User: The target is the Peptidase S24/S26A/S26B/S26C domain-containing protein from Sporolactobacillus, and the binder is a minibinder of 85 residues.

Target sequence: MNAAIKHVNYDLGVFKIQLEPTRVVRLPFVTNLKQGQLIQDGSKNRDSLYPYTVHEGEHVFPKTFALDSLNVNITDFIGIKHFPVWIIEPRNLFIEGDRVIIQTTDHRLFAGKSKLLTNQSLILRNNEDVNCEVLDFSSIHFIGRFARGISMI

Starting binder, the first template: LSALTREVLERYKLVVTKPDGARVLIDLQGPDGGHYVIGEDEEDVEEVIDQLRRELRRRGLPATPAGVRALLEEIADRLVAAMLQ

This is the structural model for those sequences.
Amino acid sequence: MNAAIKHVNYDLGVFKIQLEPTRVVRLPFVTNLKQGQLIQDGSKNRDSLYPYTVHEGEHVFPKTFALDSLNVNITDFIGIKHFPVWIIEPRNLFIEGDRVIIQTTDHRLFAGKSKLLTNQSLILRNNEDVNCEVLDFSSIHFIGRFARGISMI
Amino acid sequence: LSALTREVLERYKLVVTKPDGARVLIDLQGPDGGHYVIGEDEEDVEEVIDQLRRELRRRGLPATPAGVRALLEEIADRLVAAMLQ
């Protein structure tokens, strides 16, 4: 029997720091999305893989991919544009309040908190739940949930 | 980082939990050996980094990126030592 793992923490002011078990999932890495390009389903081969670290028990949604945000022009209502790497879960369903990245058929990109407006349209809101943009579903080429951002220290 | 800590960090990472339950994952052995921060909200990441800077200042140490990295390595070494005892 292995020695029991102690549940220890380091207190950093009111924050707690602990060691937690993780695993690495190799994600498709989209590195060349430029203005005027559509997000394509189906990511590139293994030469463009991103090593994504998640908690050991975390479910990674199918077709999740990493996006290099360098040179990506996005209307960002929720403050994600400063992360150099975005982890995105493609979705055709969402829950109110999910943070989403949307690309329209005319290639515009938006990041916001989603809310259904009608059965044919949605509202994107900012972090204060102020309505910022209304999009018809017919104008949406891609929608995905923003799961996490990754930066260097 | 001690050799033992490097071995543990292949399977474990530092997770910072704020009082409101928000969590930020820190990987000290990321690509090219870099220190990576993974979070849902840039504000949470910034708050974690700011708290690390405050701790450095409390110790009378420079609150630089290199200082933050060194502090995180010290914390990892201490947590690994405590976990394995």
């Amino acid at each position: 029997m292995n020695a029991a793992i102690k549940h220890v923490n380091y207190d950093l002011g009111v924050f707690k720091i602990q060691l937690e078990p993780t695993r690495v999932v190799r994600l498709p890495f989209v590195t060349n999305l430029k203005q005027g390009q559509l997000i394509q389903d189906g990511s590139k081969n293994r030469d463009s893989l991103y090593p994504y670290t998640v908690h050991e028990g975390e479910h990674v949604f199918p077709k999740t991919f990493a996006l290099d945000s360098l040179n990506v022009n996005i209307t960002d209502f929720i403050g994600i544009k400063h992360f150099p790497v975005w982890i995105i879960e493609p979705r055709n369903l969402f829950i109110e309040g999910d943070r989403v990245i949307i690309q329209t058929t005319d290639h515009r990109l938006f990041a916001g908190k989603s809310k259904l407006l009608t059965n044919q349209s949605l509202i994107l809101r900012n972090n204060e739940d102020v309505n910022c943009e209304v999009l018809d579903f017919s104008s949406i080429h891609f929608i995905g949930r923003f799961a996490r951002g990754i930066s260097m220290i | 980082l001690s050799a033992l800590t490097r071995e543990v960090l292949e399977r474990y990472k530092l997770v910072v939990t704020k009082p409101d339950g928000a969590r930020v994952l820190i990987d000290l052995q990321g690509p090219d050996g870099g220190h990576y921060v993974i979070g849902e909200d840039e504000e949470d990441v910034e708050e974690v980094i700011d708290q690390l800077r405050r701790e450095l200042r409390r110790r009378g140490l420079p609150a630089t990126p290199a200082g933050v990295r060194a502090l995180l390595e010290e914390i990892a070494d201490r947590l690994v030592a405590a976990m394995l005892q």

Both the structures and the outcomes here are computed by a structure prediction model, and no experiment has checked them.

The first candidate carries three mutations: Pro19Val in a loop, Asp27Asn on the second strand and Glu42Phe on the second helix. How does it fare?

Model: It ranks far lower than the template, which stays as it is. In the template, Pro19 packs against the target's Val14 and Phe15, Asp27 hydrogen-bonds to Thr53, and Glu42 lies against His82 and Phe83. The model can't place the candidate with confidence, so its new contacts can't be read. With three mutations made together, none can be singled out as the cause.

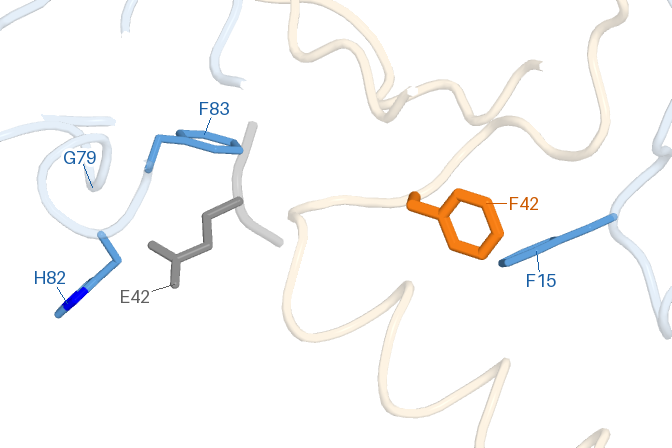
Glu42Phe laid onto the earlier pose, with the old side chain in gray, the new one in orange and target residues Phe15, Gly79, His82 and Phe83 in blue. Only one of the repeated predictions is pictured each time, with dashes for its possible hydrogen bonds; the text counts only contacts that most of the models share.

User: The next candidate, from that same template, combines Glu40Ile in a loop, Val48Glu on the second helix and Val80Thr on the third. What happens?

Model: The combination is predicted to be very harmful, and the template is kept. Glu40 starts with a backbone hydrogen bond and a salt bridge to the target's Arg99, Val48 packs on Phe15, and Val80 only grazes Leu19. Again the predicted placement is too uncertain to show what replaces these contacts. Putting a charged Glu where Val met the aromatic Phe15 is a plausible problem, but the trial doesn't isolate it.

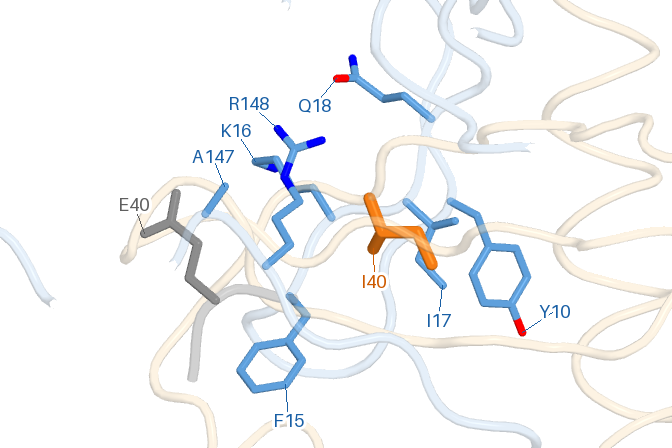
Glu40Ile laid onto the earlier pose, with target residues Tyr10, Phe15, Lys16, Ile17, Gln18, Ala147 and Arg148.

User: Now a single mutation on the third strand, Tyr36Gln. Does it change the ranking?

Model: Hardly at all: it comes out level with the template, so it isn't carried forward. Tyr36 packs on the target's Ile150 and Met152. Gln36 still covers both and adds a hydrogen bond to Tyr50. That polar contact may roughly make up for the lost aromatic ring.

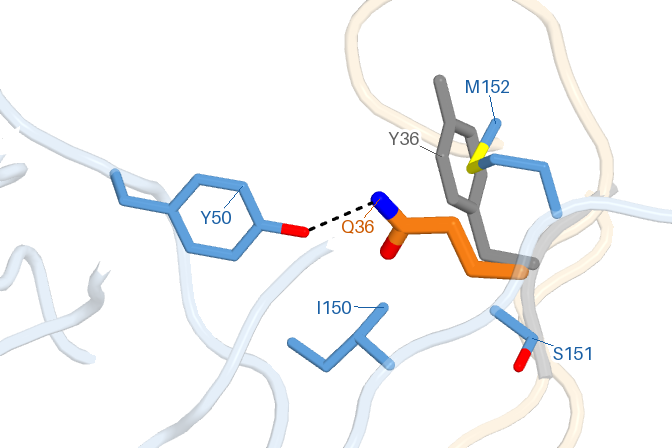
Tyr36Gln beside target residues Tyr50, Ile150, Ser151 and Met152.

User: What about Leu14Ile, on the first strand?

Model: It is predicted to be harmless, with no real gain, and the template remains. Leu14 packs on the target's Ile17 and Leu19, whereas Ile14 makes only marginal contact with Ile17, Gln18 and Leu19. Both side chains are hydrophobic and similar in size, which probably explains why the looser fit costs so little.

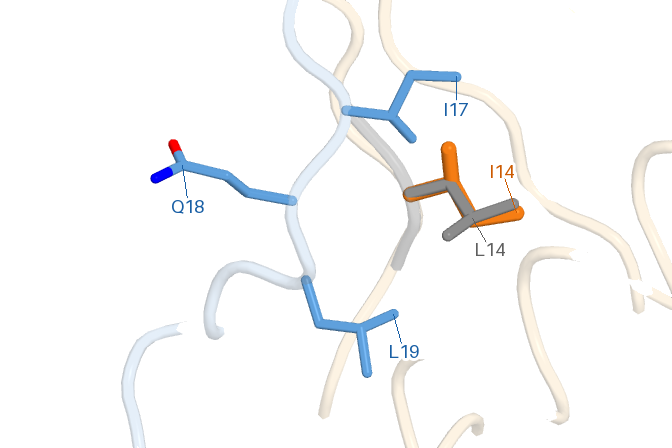
Leu14Ile beside target residues Ile17, Gln18 and Leu19.

User: Another triple: Leu25Ile on the second strand, Tyr36Arg on the third strand and Met83Arg on the last helix. Where does it rank?

Model: It comes out ahead in the prediction and becomes the new template, with all three mutations carried forward. Arg36 keeps the packing on the target's Ile150 and Met152, and adds packing on Tyr50 plus side-chain hydrogen bonds to Tyr50 and to the backbone of Pro51. At position 25, contact moves from Thr53 to His55. At 83, Met's packing on Ile5 and Leu19 gives way to Arg's packing on Val8. Arg36 gains the most contacts, perhaps because a long, polar side chain can both pack and hydrogen-bond, but this trial alone can't assign the credit.

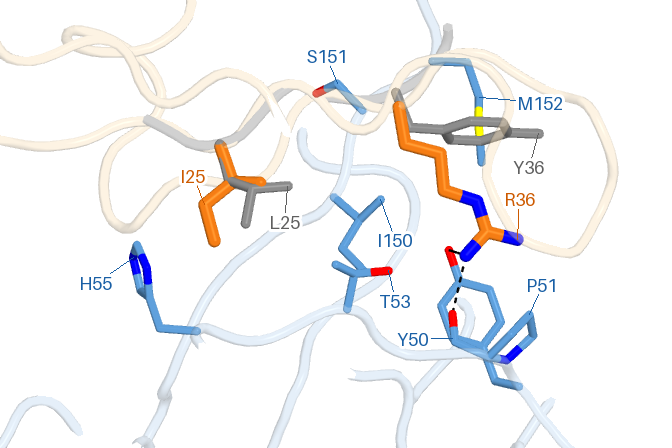
Tyr36Arg and Leu25Ile beside target residues Tyr50, Pro51, Thr53, His55, Ile150, Ser151 and Met152.

User: Starting from that new template, a candidate takes Tyr12Leu on the first strand, Pro31Tyr in a loop and Glu40Ser. Better or worse?

Model: Worse, so the template holds. Leu12 touches the same target residues as Tyr12 did: Leu19, Glu20 and Pro21. Tyr31 keeps Pro51 but loses Val24, and Ser40 retains the backbone hydrogen bond to Arg99. Elsewhere, binder Asp27 stops packing on Thr53. These modest shifts don't clearly explain the drop, and the mutations can't be separated.

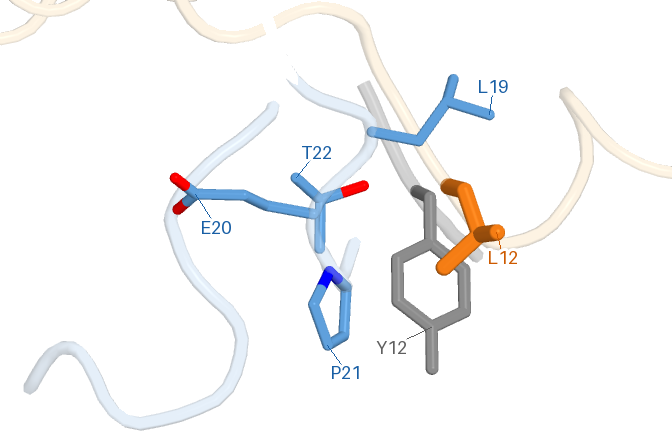
Tyr12Leu beside target residues Leu19, Glu20, Pro21 and Thr22.

User: Next come Lys18Asp at the end of the first strand, Glu42Asn on the second helix and Arg83Ile on the third. What does the prediction say?

Model: The candidate ranks about even with the template and is not adopted. Asp18 still packs on the target's Phe15, as Lys18 did, and Asn42 still packs on His82 and Phe83. Ile83 adds Ile5 and Leu19 to the contact with Val8. The largely preserved contacts fit a neutral result, although three mutations could also be offsetting one another.

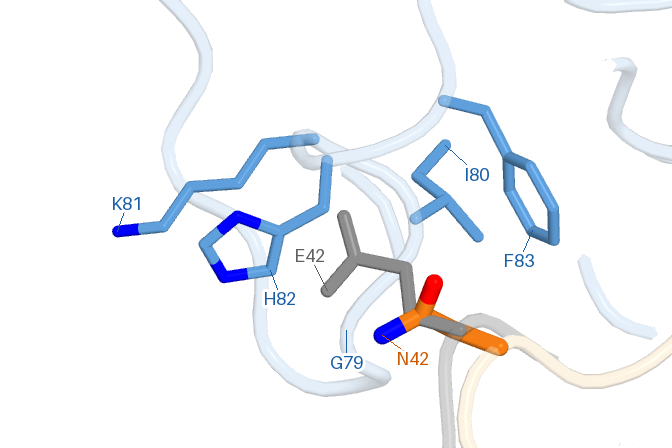
Glu42Asn beside target residues Gly79, Ile80, Lys81, His82 and Phe83.

User: And Pro19Leu together with Glu55Asp on the second helix and Arg69Ile on the third?

Model: That candidate falls far behind, and the template is unchanged. Before the change, Pro19 packs on the target's Val14 and Phe15, Glu55 on Leu12, and Arg69 on Ile153. The model no longer gives a trustworthy placement, so there is no new interface to compare. Position 19 has now changed in two failed triples, which is a reason for caution there but not proof.

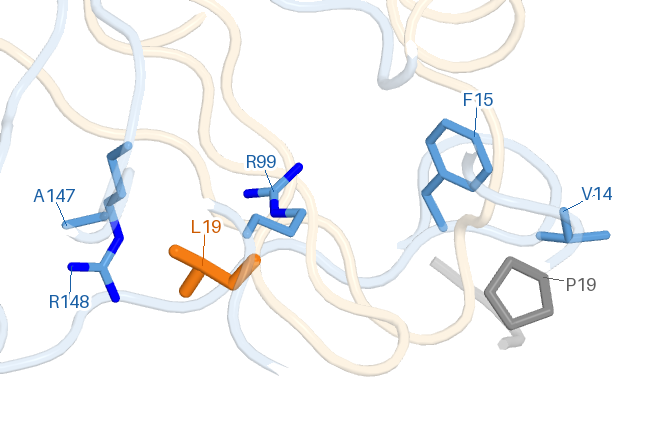
Pro19Leu laid onto the earlier pose, with target residues Val14, Phe15, Arg99, Ala147 and Arg148.

User: Arg83Gln alone, then. Does position 83 care?

Model: Not noticeably: the two rank about the same, and Arg83 stays in the template. Arg83 packs on the target's Val8, while Gln83 trades that for a side-chain hydrogen bond to the backbone of Lys6. Two packing contacts disappear elsewhere, Arg36 with Tyr50 and Ile49 with Ile153. One polar contact gained may offset the packing lost.

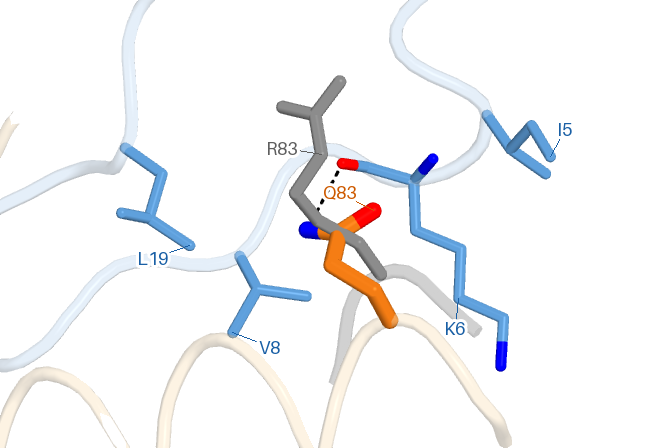
Arg83Gln beside target residues Ile5, Lys6, Val8 and Leu19.

User: How about His35Phe, in the loop just before the third strand?

Model: It is predicted to be harmful, so His35 is retained. Phe35 preserves both of the original contacts with the target's Ile153, the backbone-to-backbone hydrogen bond and the packing. Small packing contacts vanish at Asp27, Pro31 and Arg36, while Arg36 gains a hydrogen bond to Thr53. None of this convincingly accounts for the lower ranking.

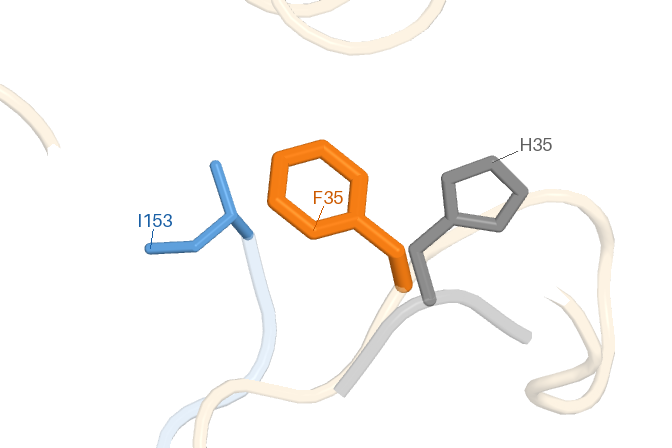
His35Phe beside target residue Ile153.

User: Suppose position 36 goes back to the original residue, Arg36Tyr, with the rest of the template untouched. What then?

Model: The candidate ranks lower, and Arg36 stays. Tyr36 still packs on the target's Ile150 and Met152 but loses the packing on Tyr50 and both hydrogen bonds, to Tyr50 and to the backbone of Pro51. Losing those polar contacts is a likely reason for the drop. Since only this position changes, the result also suggests that Arg36 contributed to the earlier gain.

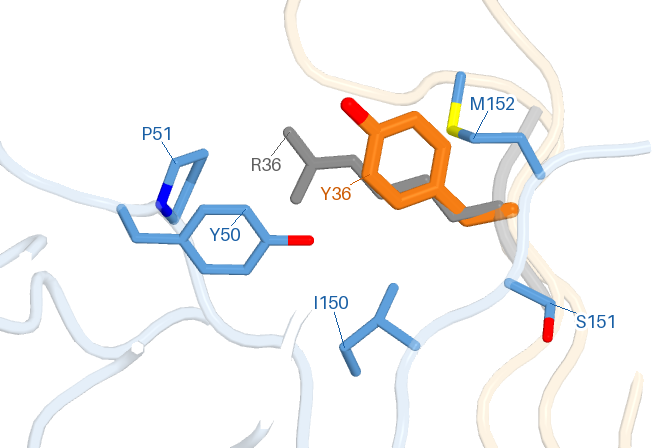
Arg36Tyr beside target residues Tyr50, Pro51, Ile150, Ser151 and Met152.

User: Arg11Lys, at the end of the first helix, swaps one positive residue for another. Any effect?

Model: No meaningful one; it ties with the template and isn't carried forward. The contact here is a backbone-to-backbone hydrogen bond with the target's Thr22, and Lys11 keeps it. That pairing doesn't rely on the side chain, which fits the neutral outcome.

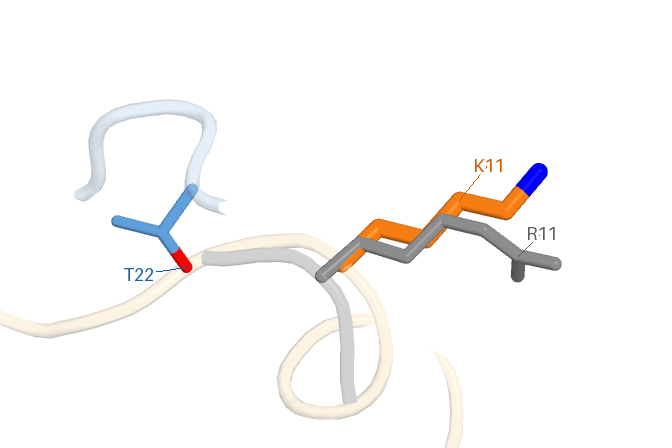
Arg11Lys beside target residue Thr22.

User: On the third strand, Val37Ala trims a side chain next to Arg36. Is that predicted to help or hurt?

Model: It is predicted to be helpful, and Ala37 joins the template. Ala37 keeps the backbone pairing with the target's Ser151 and the packing on Ile153. Nearby, binder Ile26 now packs on Ile153 too, but Glu42 comes close to the like-charged Asp76, and a few small packing contacts are lost. The contacts are too mixed to explain the improvement.

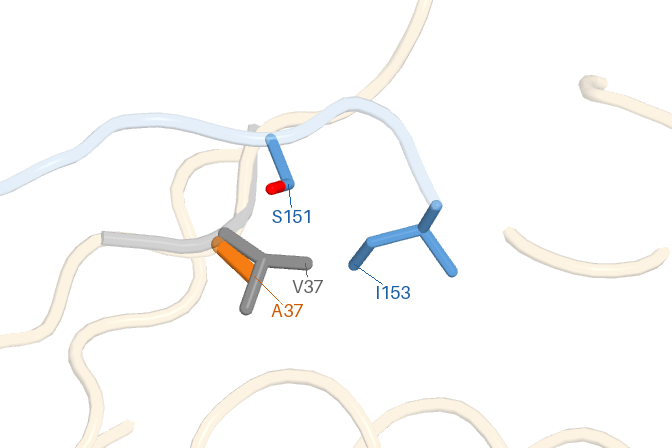
Val37Ala beside target residues Ser151 and Ile153.

User: With Ala37 in place, is Arg36Tyr still worth asking about?

Model: Yes, and it again comes out behind, so the template keeps Arg36. Tyr36 holds on to the target's Ile150 and Met152 but once more gives up the hydrogen bonds to Tyr50 and the Pro51 backbone. Ile25 also stops packing on Val54. The same loss in two different templates strengthens the inference that Arg's polar contacts matter here.

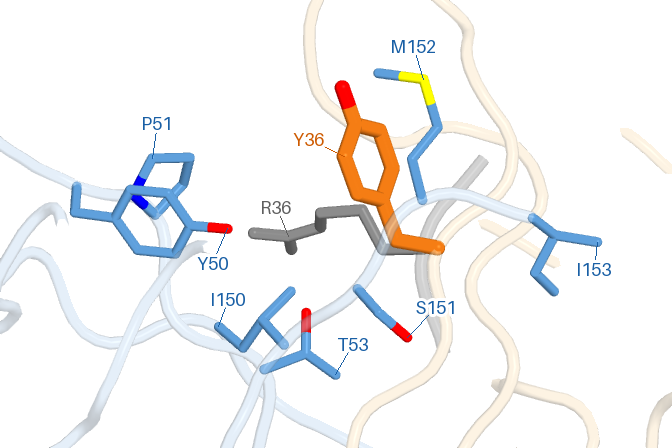
Arg36Tyr in the Ala37 template, beside target residues Tyr50, Pro51, Thr53, Ile150, Ser151, Met152 and Ile153.

User: What if position 36 takes the opposite charge? This candidate has Arg36Glu and Ile38Trp on the third strand, plus Val80Glu on the third helix.

Model: It ranks far lower, and the template stands. Glu36 still packs on the target's Ile150 and Met152 but makes neither of Arg36's hydrogen bonds. Trp38 covers the same residues as Ile38 (Thr53, Arg148 and Ile150), and position 80 continues to graze Leu19. The lost hydrogen bonds probably contribute, though the size of the fall can't be pinned on one mutation.

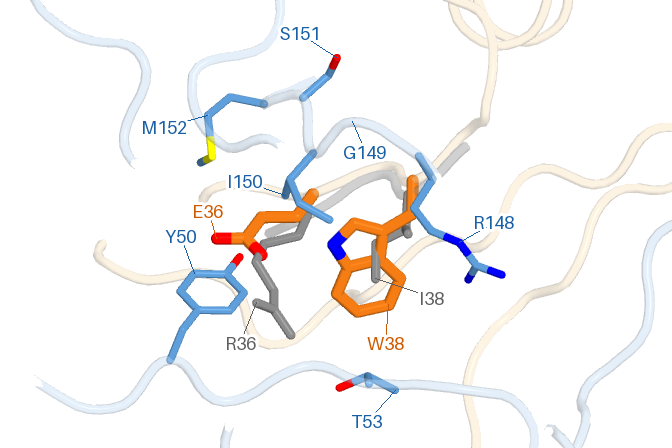
Arg36Glu and Ile38Trp beside target residues Tyr50, Thr53, Arg148, Gly149, Ile150, Ser151 and Met152.

User: Next, Arg23His on the second strand, Ala37Leu on the third and Glu55Arg on the second helix. Which way does it go?

Model: Neither way: it sits level with the template, which is kept. His23 gives up Arg23's salt bridge with the target's Glu20 and packs on His55 instead. Leu37 preserves the pairing with Ser151 and the packing on Ile153. Arg55 still packs on Leu12, and gains packing and a hydrogen bond with Tyr10 plus another hydrogen bond to the backbone of Asp11. These gains may balance the lost salt bridge, but the trial can't confirm it.

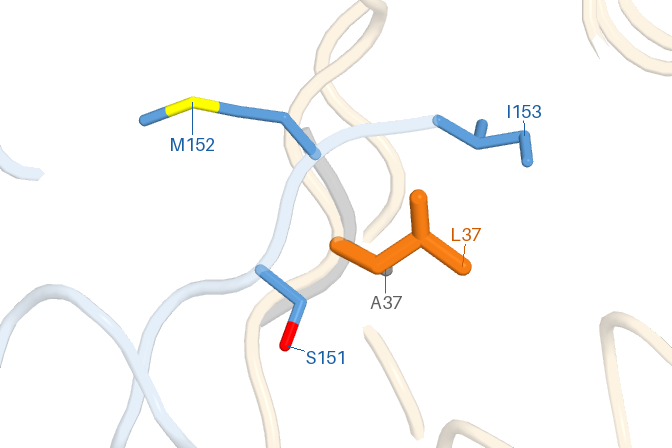
Ala37Leu beside target residues Ser151, Met152 and Ile153.

User: Glu40 has only been changed in company so far. What does Glu40Leu do alone?

Model: It ranks lower, and Glu40 remains. In the template, Glu40's backbone hydrogen-bonds to the target's Arg99. Leu40 loses that bond and packs on Arg148 instead. Trading a polar contact for packing against a charged residue looks like a poor exchange, even though Glu42 gains a backbone pairing with Gly79.

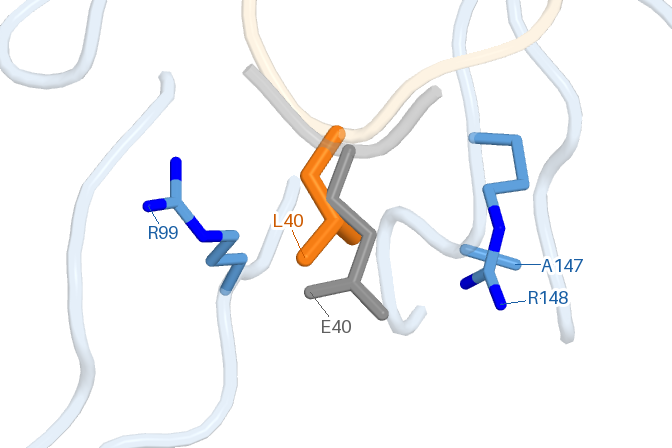
Glu40Leu beside target residues Arg99, Ala147 and Arg148.

User: Then Glu40Asp, which keeps the negative charge on a shorter side chain?

Model: That also comes out behind, leaving the template as it was. Asp40 makes the same backbone hydrogen bond to the target's Arg99, and no other contact changes. The contacts therefore don't explain the result. Charge alone doesn't seem to be enough at this position.

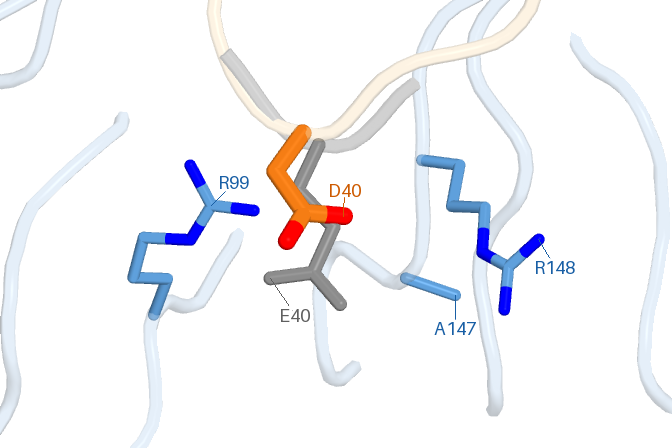
Glu40Asp beside target residues Arg99, Ala147 and Arg148.

User: And Lys13Gln on the first strand, combined with Glu40Asn and Leu52Gln on the second helix?

Model: The set is predicted to be harmful and isn't adopted. Gln13 keeps its backbone pairing with the target's Glu20 and its packing on Thr22 but loses Thr53. Asn40 keeps the backbone bond to Arg99. Leu52 had packed on Leu12 and Ile153, while Gln52 barely reaches Leu12 and Ile17. A polar side chain among hydrophobic residues may be part of the cause, but the mutations weren't tested separately.

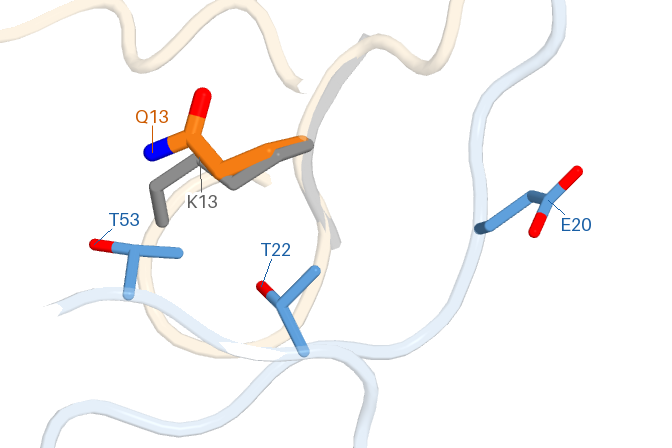
Lys13Gln beside target residues Glu20, Thr22 and Thr53.

User: Which design is best overall, and what does this target seem to want from a binder?

Model: The best is the template with Leu25Ile, Tyr36Arg, Val37Ala and Met83Arg, which ranks far higher than the starting design.

Final binder sequence: LSALTREVLERYKLVVTKPDGARVIIDLQGPDGGHRAIGEDEEDVEEVIDQLRRELRRRGLPATPAGVRALLEEIADRLVAARLQ

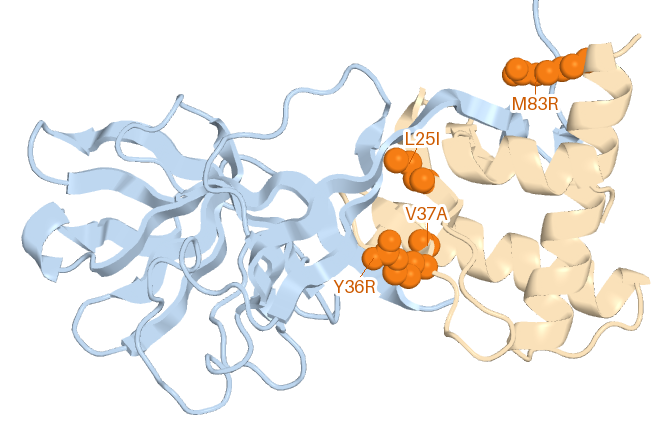
The whole final complex, with the target in pale blue, the binder in pale orange and the side chains that differ from the start as orange spheres.

The predictions favor a binder that pairs its strands with two target edges. Positions 11, 13, 15 and 17 make backbone hydrogen bonds along the target's Lys16 to Thr22, while 35, 37 and 39 do so along Gly149 to Ile153. Between them, position 36 has the clearest side-chain preference: a long, positive Arg that packs on Ile150 and Met152 and hydrogen-bonds to Tyr50 and the Pro51 backbone. Tyr is worse there in both later templates, and Glu appears only in a triple that fares far worse.

Position 37 favors Ala over Val, for reasons the contacts leave open. Glu is the safest choice at 40, since Leu and Asp each rank lower alone, and His is preferred to Phe at 35. Hydrophobic residues suit the surface around the target's Leu12, Phe15 and Ile17, where Val16, Val48, Leu52, Ile75 and Leu79 pack. Charged or polar replacements at 48 and 52 appear only in losing combinations, so avoiding them is sensible but not proven. The same caution applies to replacing Pro19.

Other positions look more forgiving. Lys at 11, Ile at 14 and Gln at 83 each change little, which makes them better places to vary the sequence than 36 or 40.